A tryptophan sits at one edge of the site considered here on the bacterial Novel toxin 17 domain-containing protein, beside a stretch of loops and helices rich in lysine and arginine. The binder is a 74-residue minibinder that meets this surface with two helices. All complexes are computed models, and the binding outcomes drawn from them are predictions rather than measurements.

Target sequence: MAKAECDKSRNSRKAKIKAAGLPTKGKIRYVPPSKWKPSSPLPRGSNKGYLDKFGNEWTKGPSRTQGQAFEWDVQLSTTGKKQLGWATRDGSHLNISLDGRITHK

Starting binder sequence: NEEEDEEEEREAEQLAREALAQIRRVARLLQQAGQGGGEEQAALRRELLRALTDYYYLLGVLIFYREERRARAQ

Structure prediction before any mutation:
Amino acid sequence: MAKAECDKSRNSRKAKIKAAGLPTKGKIRYVPPSKWKPSSPLPRGSNKGYLDKFGNEWTKGPSRTQGQAFEWDVQLSTTGKKQLGWATRDGSHLNISLDGRITHK
Amino acid sequence: NEEEDEEEEREAEQLAREALAQIRRVARLLQQAGQGGGEEQAALRRELLRALTDYYYLLGVLIFYREERRARAQ
């Protein structure tokens, strides 16, 4: 019945990602590593941020968007710099709103 | 849920199609601007590089949704 399905849904990959507040929509979004299983916590990097499929590390930072409590500082990996380096000028990180928009520049 | 995943996947597919269309548009403009000024060519090359990187990043995102569909089918 619904309870078992609710428990499974709350332990699903999407549910854990959304519970962390990580964006699942927009051009730049969090995608978990392929080896990660939802029975485990989302993987963490050396700065205690969430690691994504591309090796980037997502940590919470101050919001630049009215109505949002925080936004994501995304520290780019070597792969992430090749993919998204165009979006940063002075460093190797991006600032992403809760709804998946780039907020810095 | 499955409906949300489909919506998120469709959004990523649409963004990838838009990036591909941009690649095609800018490539044509670069061919036409081959006799134009250097700054116009430089700006178009930057646009092309951005569209290419958008496209390849989004393909990586779409691989995740393809893997999800395959896992559900098994």

At the start, the binder's first helix presents E4, D5, E8 and E11 to the target's K14, K18 and R29. Its second helix lays Y57, V61 and F64 across a patch that includes target I28, V31, P32, F54 and L84, while binder R50 rests on the target's tryptophan, W86.

## Variant 1: T53G

With T53G, affinity for the target is predicted to increase greatly. The threonine, in the second helix, only grazes target K82, Q83 and W86, and glycine keeps just a light touch on Q83. Further along, binder I63 now packs against target K53. Removing a branched side chain may let the helix settle more favorably against the target. The edit is carried forward.

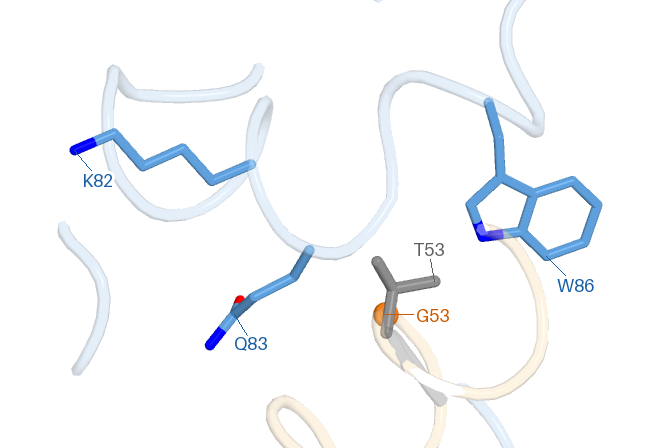
T53G beside target K82, Q83 and W86, with the old side chain in gray, the new residue in orange and the target's residues in blue. Throughout, dashed lines are the polar contacts of just the one model drawn; some don't hold up in repeat predictions, and the text doesn't count them.

## Variant 2: D54L + I63E

The D54L + I63E variant shows better predicted binding. At binder position 54, leucine gives up a salt bridge to target K27 but still packs against it, adding contact with W86 and a backbone-to-backbone hydrogen bond with Q83. At position 63, glutamate turns a packing contact with target K53 into a salt bridge. Either the wider nonpolar contact or the new charge pair could account for the gain, and both edits are kept.

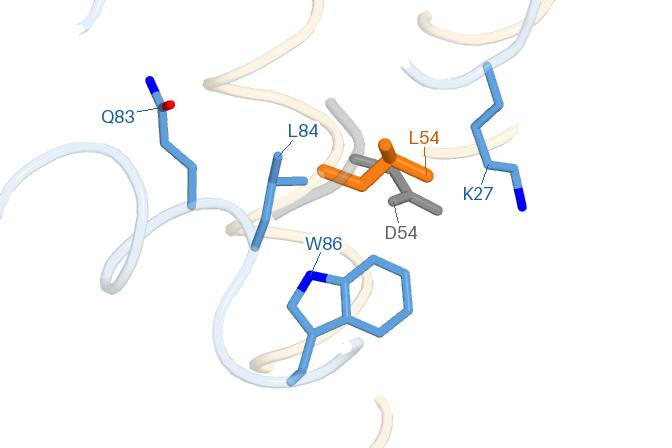
D54L with target K27, Q83, L84 and W86.

## Variant 3: G60A

For G60A, the expectation is little change in binding. Glycine in the second helix scarcely reaches target K53 and F54, whereas alanine's methyl group rests on F54. Elsewhere, binder D5 and E8 gain salt bridges to target K18, and binder Y65 trades a hydrogen bond to target R29 for packing on K14. These shifts bring no evident net benefit, so glycine stays.

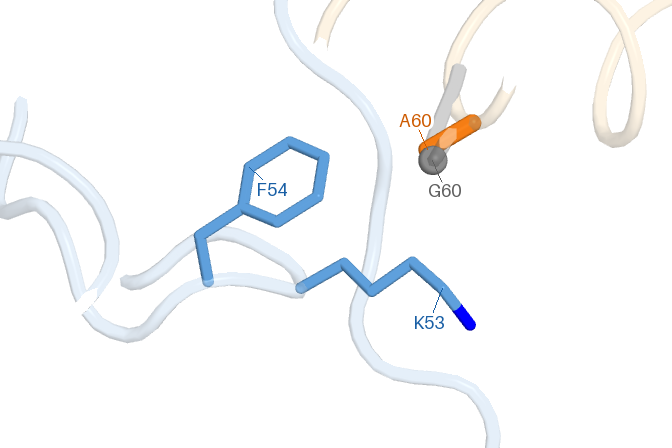
G60A next to target K53 and F54.

## Variant 4: L15Y

If the binder acquires L15Y, the complex is predicted to be about as stable as before. Leucine in the first helix lies against target K27, and tyrosine does the same. The larger ring and its hydroxyl find no additional partner, and the edit is not kept.

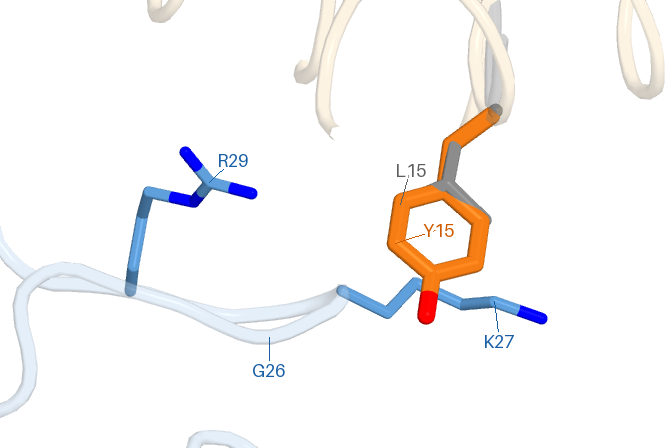
L15Y near target G26, K27 and R29.

## Variant 5: Y57N

Introduced into the best design so far, Y57N produces no net change in modelled binding. Tyrosine packs against target I28, F54, Q83 and L84 and hydrogen-bonds to the backbone of R29. Asparagine loses I28 and R29, retains the rest and forms a hydrogen bond to Q83, while binder L54 loses contact with target W86. The new polar bond may partly offset the missing ring. Tyrosine is retained.

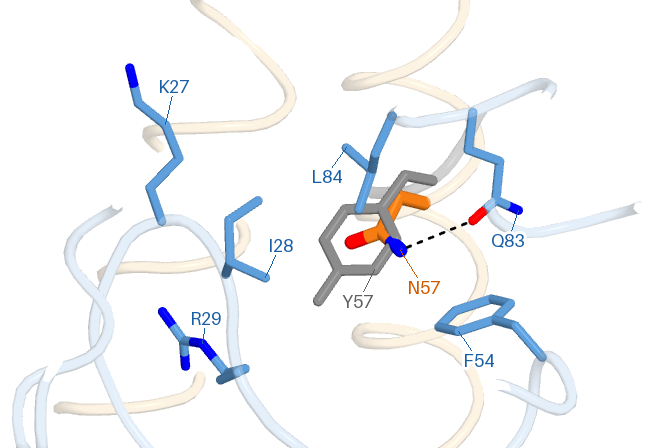
Y57N among target I28, R29, F54, Q83 and L84.

## Variant 6: E8D + R50E

Given E8D + R50E, predicted binding stays level. The shorter aspartate in the first helix loses contact with target T24 and K25 but preserves the salt bridge to K14 and the backbone hydrogen bond to R29. At binder position 50, glutamate lies on target W86 as arginine does, suggesting that charge matters little there. Binder L54 again comes away from W86. Neither edit is adopted.

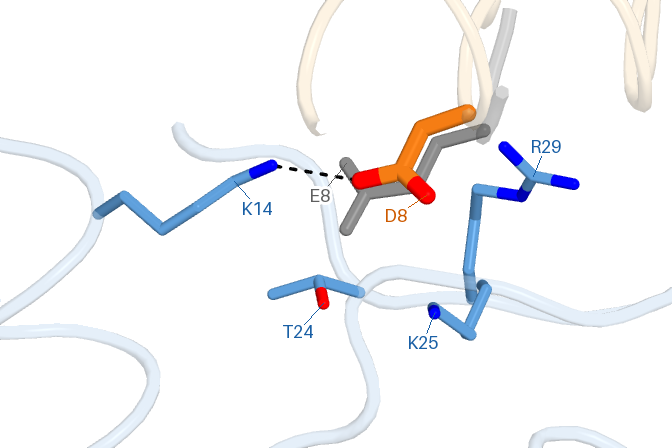
E8D with target K14, T24, K25 and R29.

## Variant 7: E68D

With E68D, affinity is expected to stay about where it is. Near the end of the second helix, either acid forms a salt bridge with target R13. The long, flexible arginine can apparently accommodate a partner one methylene shorter. The binder keeps E68.

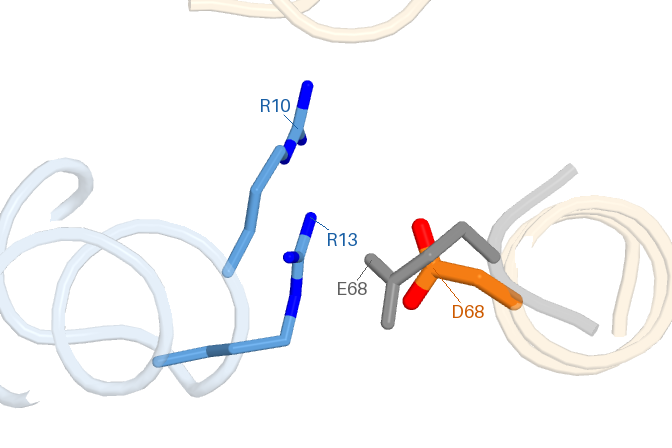
E68D near target R10 and R13.

## Variant 8: E63W

The E63W variant shows poorer binding in the model. Glutamate pairs with target K53, whereas tryptophan merely brushes that lysine and S34. The likely cost is the loss of a salt bridge with no substantial packing in return, and E63 remains in place.

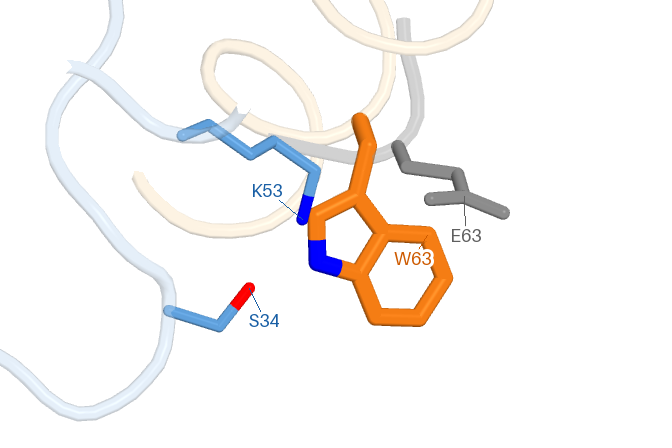
E63W beside target S34 and K53.

## Variant 9: E8K + R50G

For E8K + R50G, the prediction is essentially unchanged binding. Lysine at binder position 8 loses the salt bridge to target K14 and the packing on K25, yet holds its contacts with T24 and the backbone hydrogen bond to R29. Glycine at position 50 replaces packing on target W86 with a backbone hydrogen bond to it. Binder E4 also loses its bridge to target K18. The contacts do not explain why these losses cost so little. Neither edit is kept.

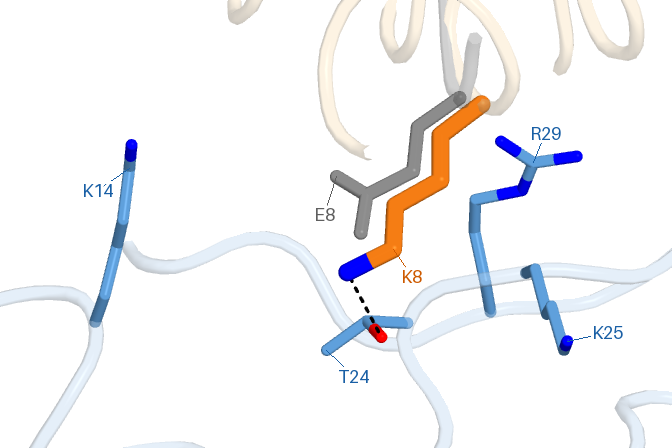
E8K with target K14, T24, K25 and R29.

## Variant 10: E11W

Should the binder acquire E11W, the complex is expected to be less stable. This first-helix glutamate both hydrogen-bonds to the backbone of target G26 and forms a salt bridge with R29. Tryptophan only leans on G26, which seems a poor substitute for a carboxylate holding the target loop at two points. E11 is retained.

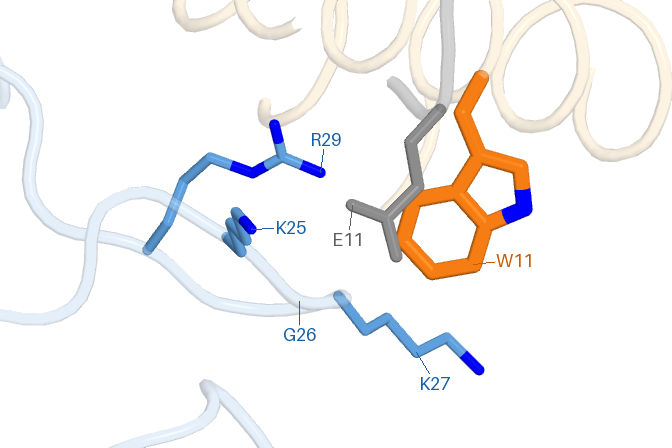
E11W against target K25, G26, K27 and R29.

## Variant 11: D5W + G60Q

Added to the best design so far, D5W + G60Q produces a loss in predicted binding. Tryptophan at binder position 5 exchanges a salt bridge with target K14 for packing. Glutamine at position 60 hydrogen-bonds to target K53 and rests on F54, but binder V61 and Y65 both lose contact with target R29. The missing charge pair could be responsible, as could extra bulk displacing the second helix. The effects cannot be separated here, and both edits are dropped.

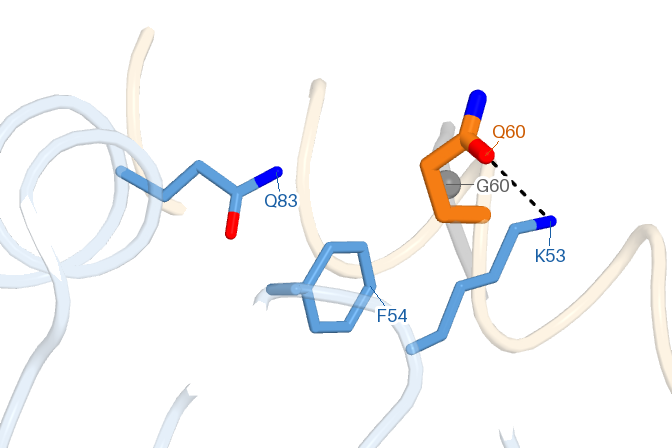
G60Q with target K53, F54 and Q83.

## Variant 12: L49M

Computed binding holds steady under L49M. Neither leucine nor methionine makes a lasting contact with the target from this second-helix position, so one nonpolar side chain plausibly serves as well as the other. Leucine stays.

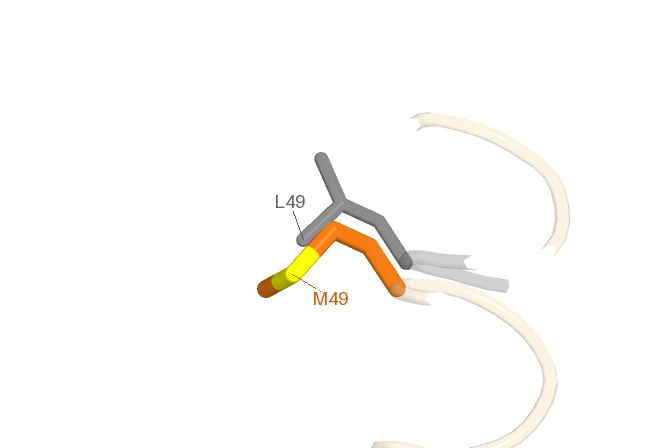
L49M, with no target residue close enough to be drawn.

## Variant 13: L15Q

In the event of L15Q, affinity is predicted to remain much the same. Leucine's packing on target K27 gives way to a hydrogen bond between glutamine and the backbone of target G26. Together with L15Y, this suggests a position that accepts aliphatic, aromatic and polar side chains alike. The edit is not carried forward.

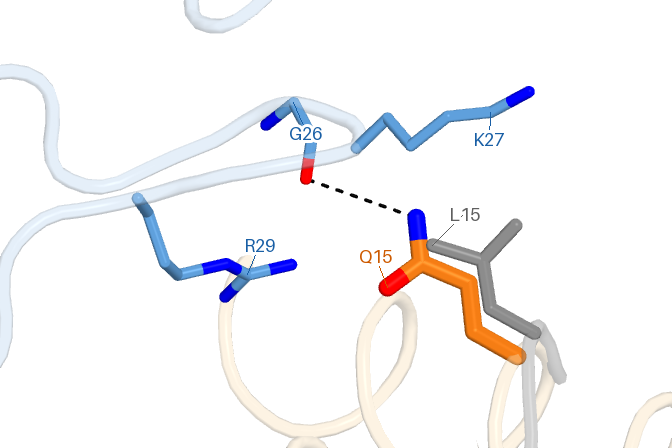
L15Q near target G26, K27 and R29.

## Variant 14: Q41A + R50E

The Q41A + R50E variant shows unchanged binding in the model. Binder position 41 has no persistent target contact with either side chain. Glutamate at position 50 keeps the packing on target W86 and adds a backbone hydrogen bond to it, while binder E68 gains packing on target R13. These additions appear to count for little, and neither edit is retained.

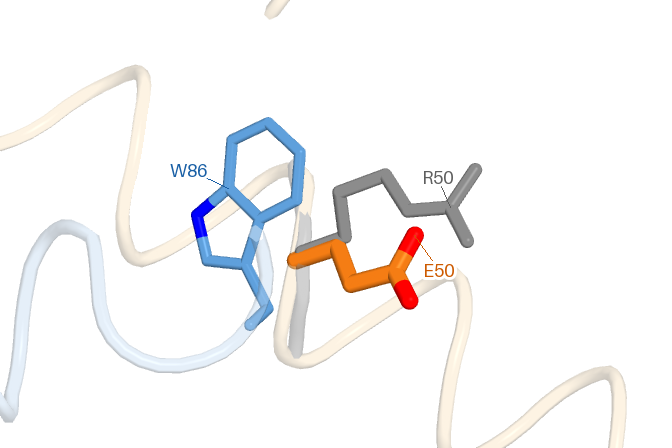
R50E beside target W86.

## Variant 15: N1Q

For N1Q, no appreciable change in binding is expected. The residue lies in a loop at the binder's amino terminus, where neither amide engages the target consistently. Asparagine remains.

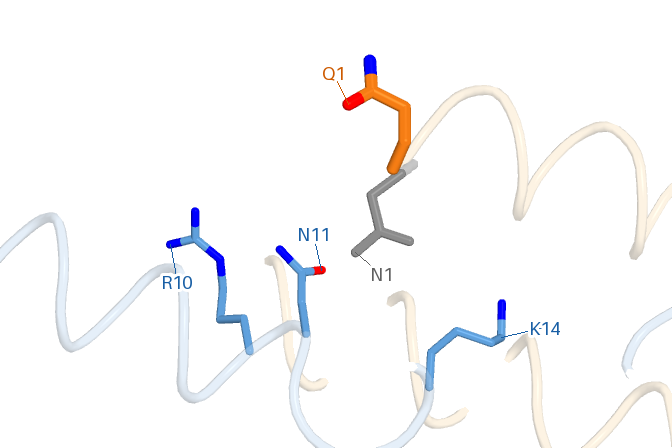
N1Q with target R10, N11 and K14.

## Variant 16: Y57R + L58F

Assuming the binder acquires Y57R + L58F, the modelled complex is about as stable as before. Arginine reproduces much of tyrosine's role, hydrogen-bonding to the backbone of target R29 and packing on F54, Q83 and L84, though it misses I28. Next door, phenylalanine turns a glancing contact with target K27 into fuller packing. The changes may each be minor or may cancel, and neither is adopted.

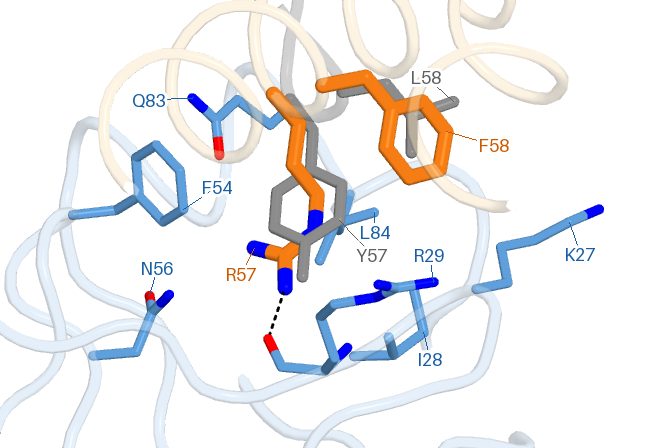
Y57R + L58F among target K27, I28, R29, F54, Q83 and L84.

## Variant 17: F64W + E67Y

Placed in the best design so far, F64W + E67Y produces no net change in predicted binding. Tryptophan covers target V31 and P32 just as phenylalanine does, so the smaller ring seems sufficient. At binder position 67, glutamate only skims target S34 and tyrosine has no stable contact, leaving little at stake. Both edits are set aside.

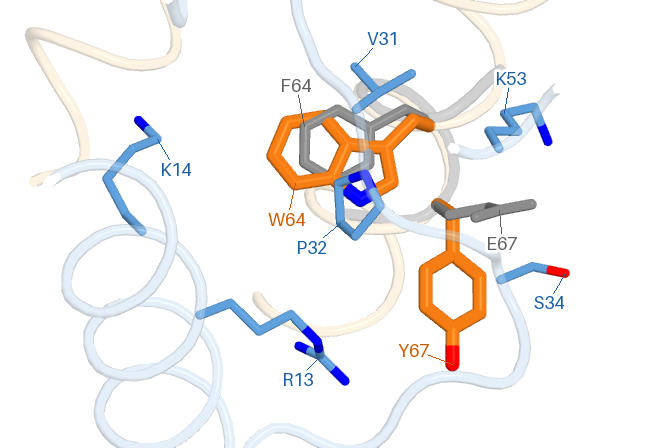
F64W + E67Y near target R13, K14, V31, P32 and S34.

## Variant 18: Y65E

Given Y65E, predicted binding to the target rises. Tyrosine in the second helix offers a hydrogen bond to target R29, whereas glutamate forms salt bridges with both K14 and R29. Binder D5 and E8 also gain bridges to target K18, and binder E68 packs against target R13. A carboxylate within reach of two basic side chains probably suits this spot better than a neutral ring. The edit is carried forward.

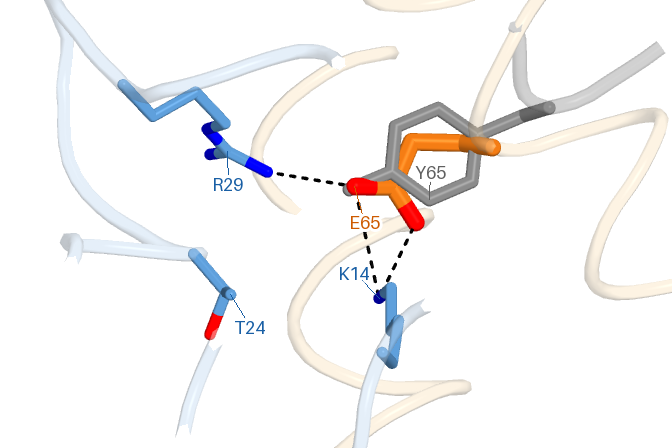
Y65E with target K14, T24 and R29.

## Variant 19: D5E + L58Q

With D5E + L58Q, affinity is expected to hold roughly level. At binder position 5, a salt bridge to target K18 is replaced by packing on K14. At position 58, glutamine hydrogen-bonds to the backbone of target K27, a residue leucine hardly reaches. One polar contact may balance the loss of the other, and neither edit is kept.

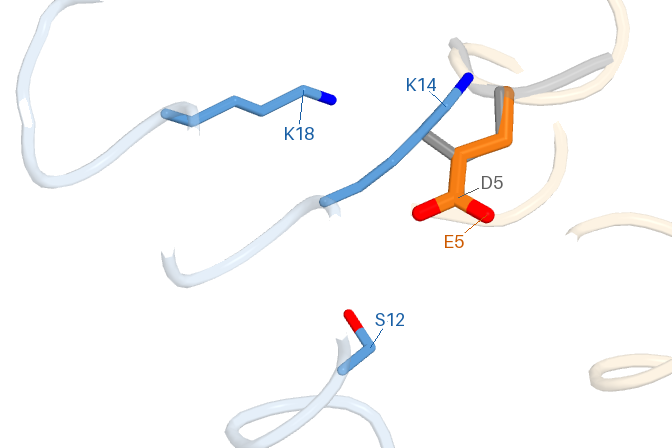
D5E near target S12, K14 and K18.

## The final design and what the target favors

The best design overall is variant 18, which carries T53G + D54L + I63E + Y65E. It is predicted to bind far better than the start, and its interface is modelled with confidence.

Final binder sequence: NEEEDEEEEREAEQLAREALAQIRRVARLLQQAGQGGGEEQAALRRELLRALGLYYYLLGVLEFEREERRARAQ

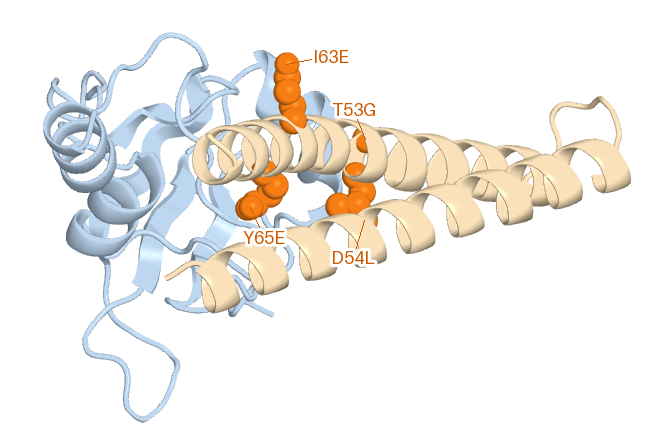
The whole final complex, with the target in pale blue, the binder in pale orange and the side chains that differ from the start as orange spheres.

The predictions favor acidic side chains placed directly against the target's lysines and arginines. The clearest cases are binder E11 against target G26 and R29, binder E63 against target K53, and binder E65 against target K14 and R29. Binder E4, D5 and E8 extend this network to target K18, and binder E67 and E68 pair with target R13. Placement seems to matter more than total charge, since a variant with lysine at position 8 holds level, as do those with glutamate at 50.

The second helix supplies the main nonpolar contacts: binder L54 on target W86, Y57 on target I28, F54 and L84, and V61 and F64 around target V31. Position 57 tolerates polar replacements that preserve most of its packing, position 64 accepts either aromatic tried, and V61 is untested. Glycine is strongly favored over threonine at binder position 53, the largest predicted gain of any variant, while glycine or alanine serves at 60.

The predictions argue against trading a salt-bridging acid for a bulky aromatic, as tryptophan at binder position 11 or 63 shows, and against combining tryptophan at 5 with glutamine at 60. Variants with larger rings at 15, 58 or 64 bring no predicted benefit. In these models, the target favors a binder with minimal bulk at position 53, moderate nonpolar packing along the second helix, and glutamates at 11, 63 and 65.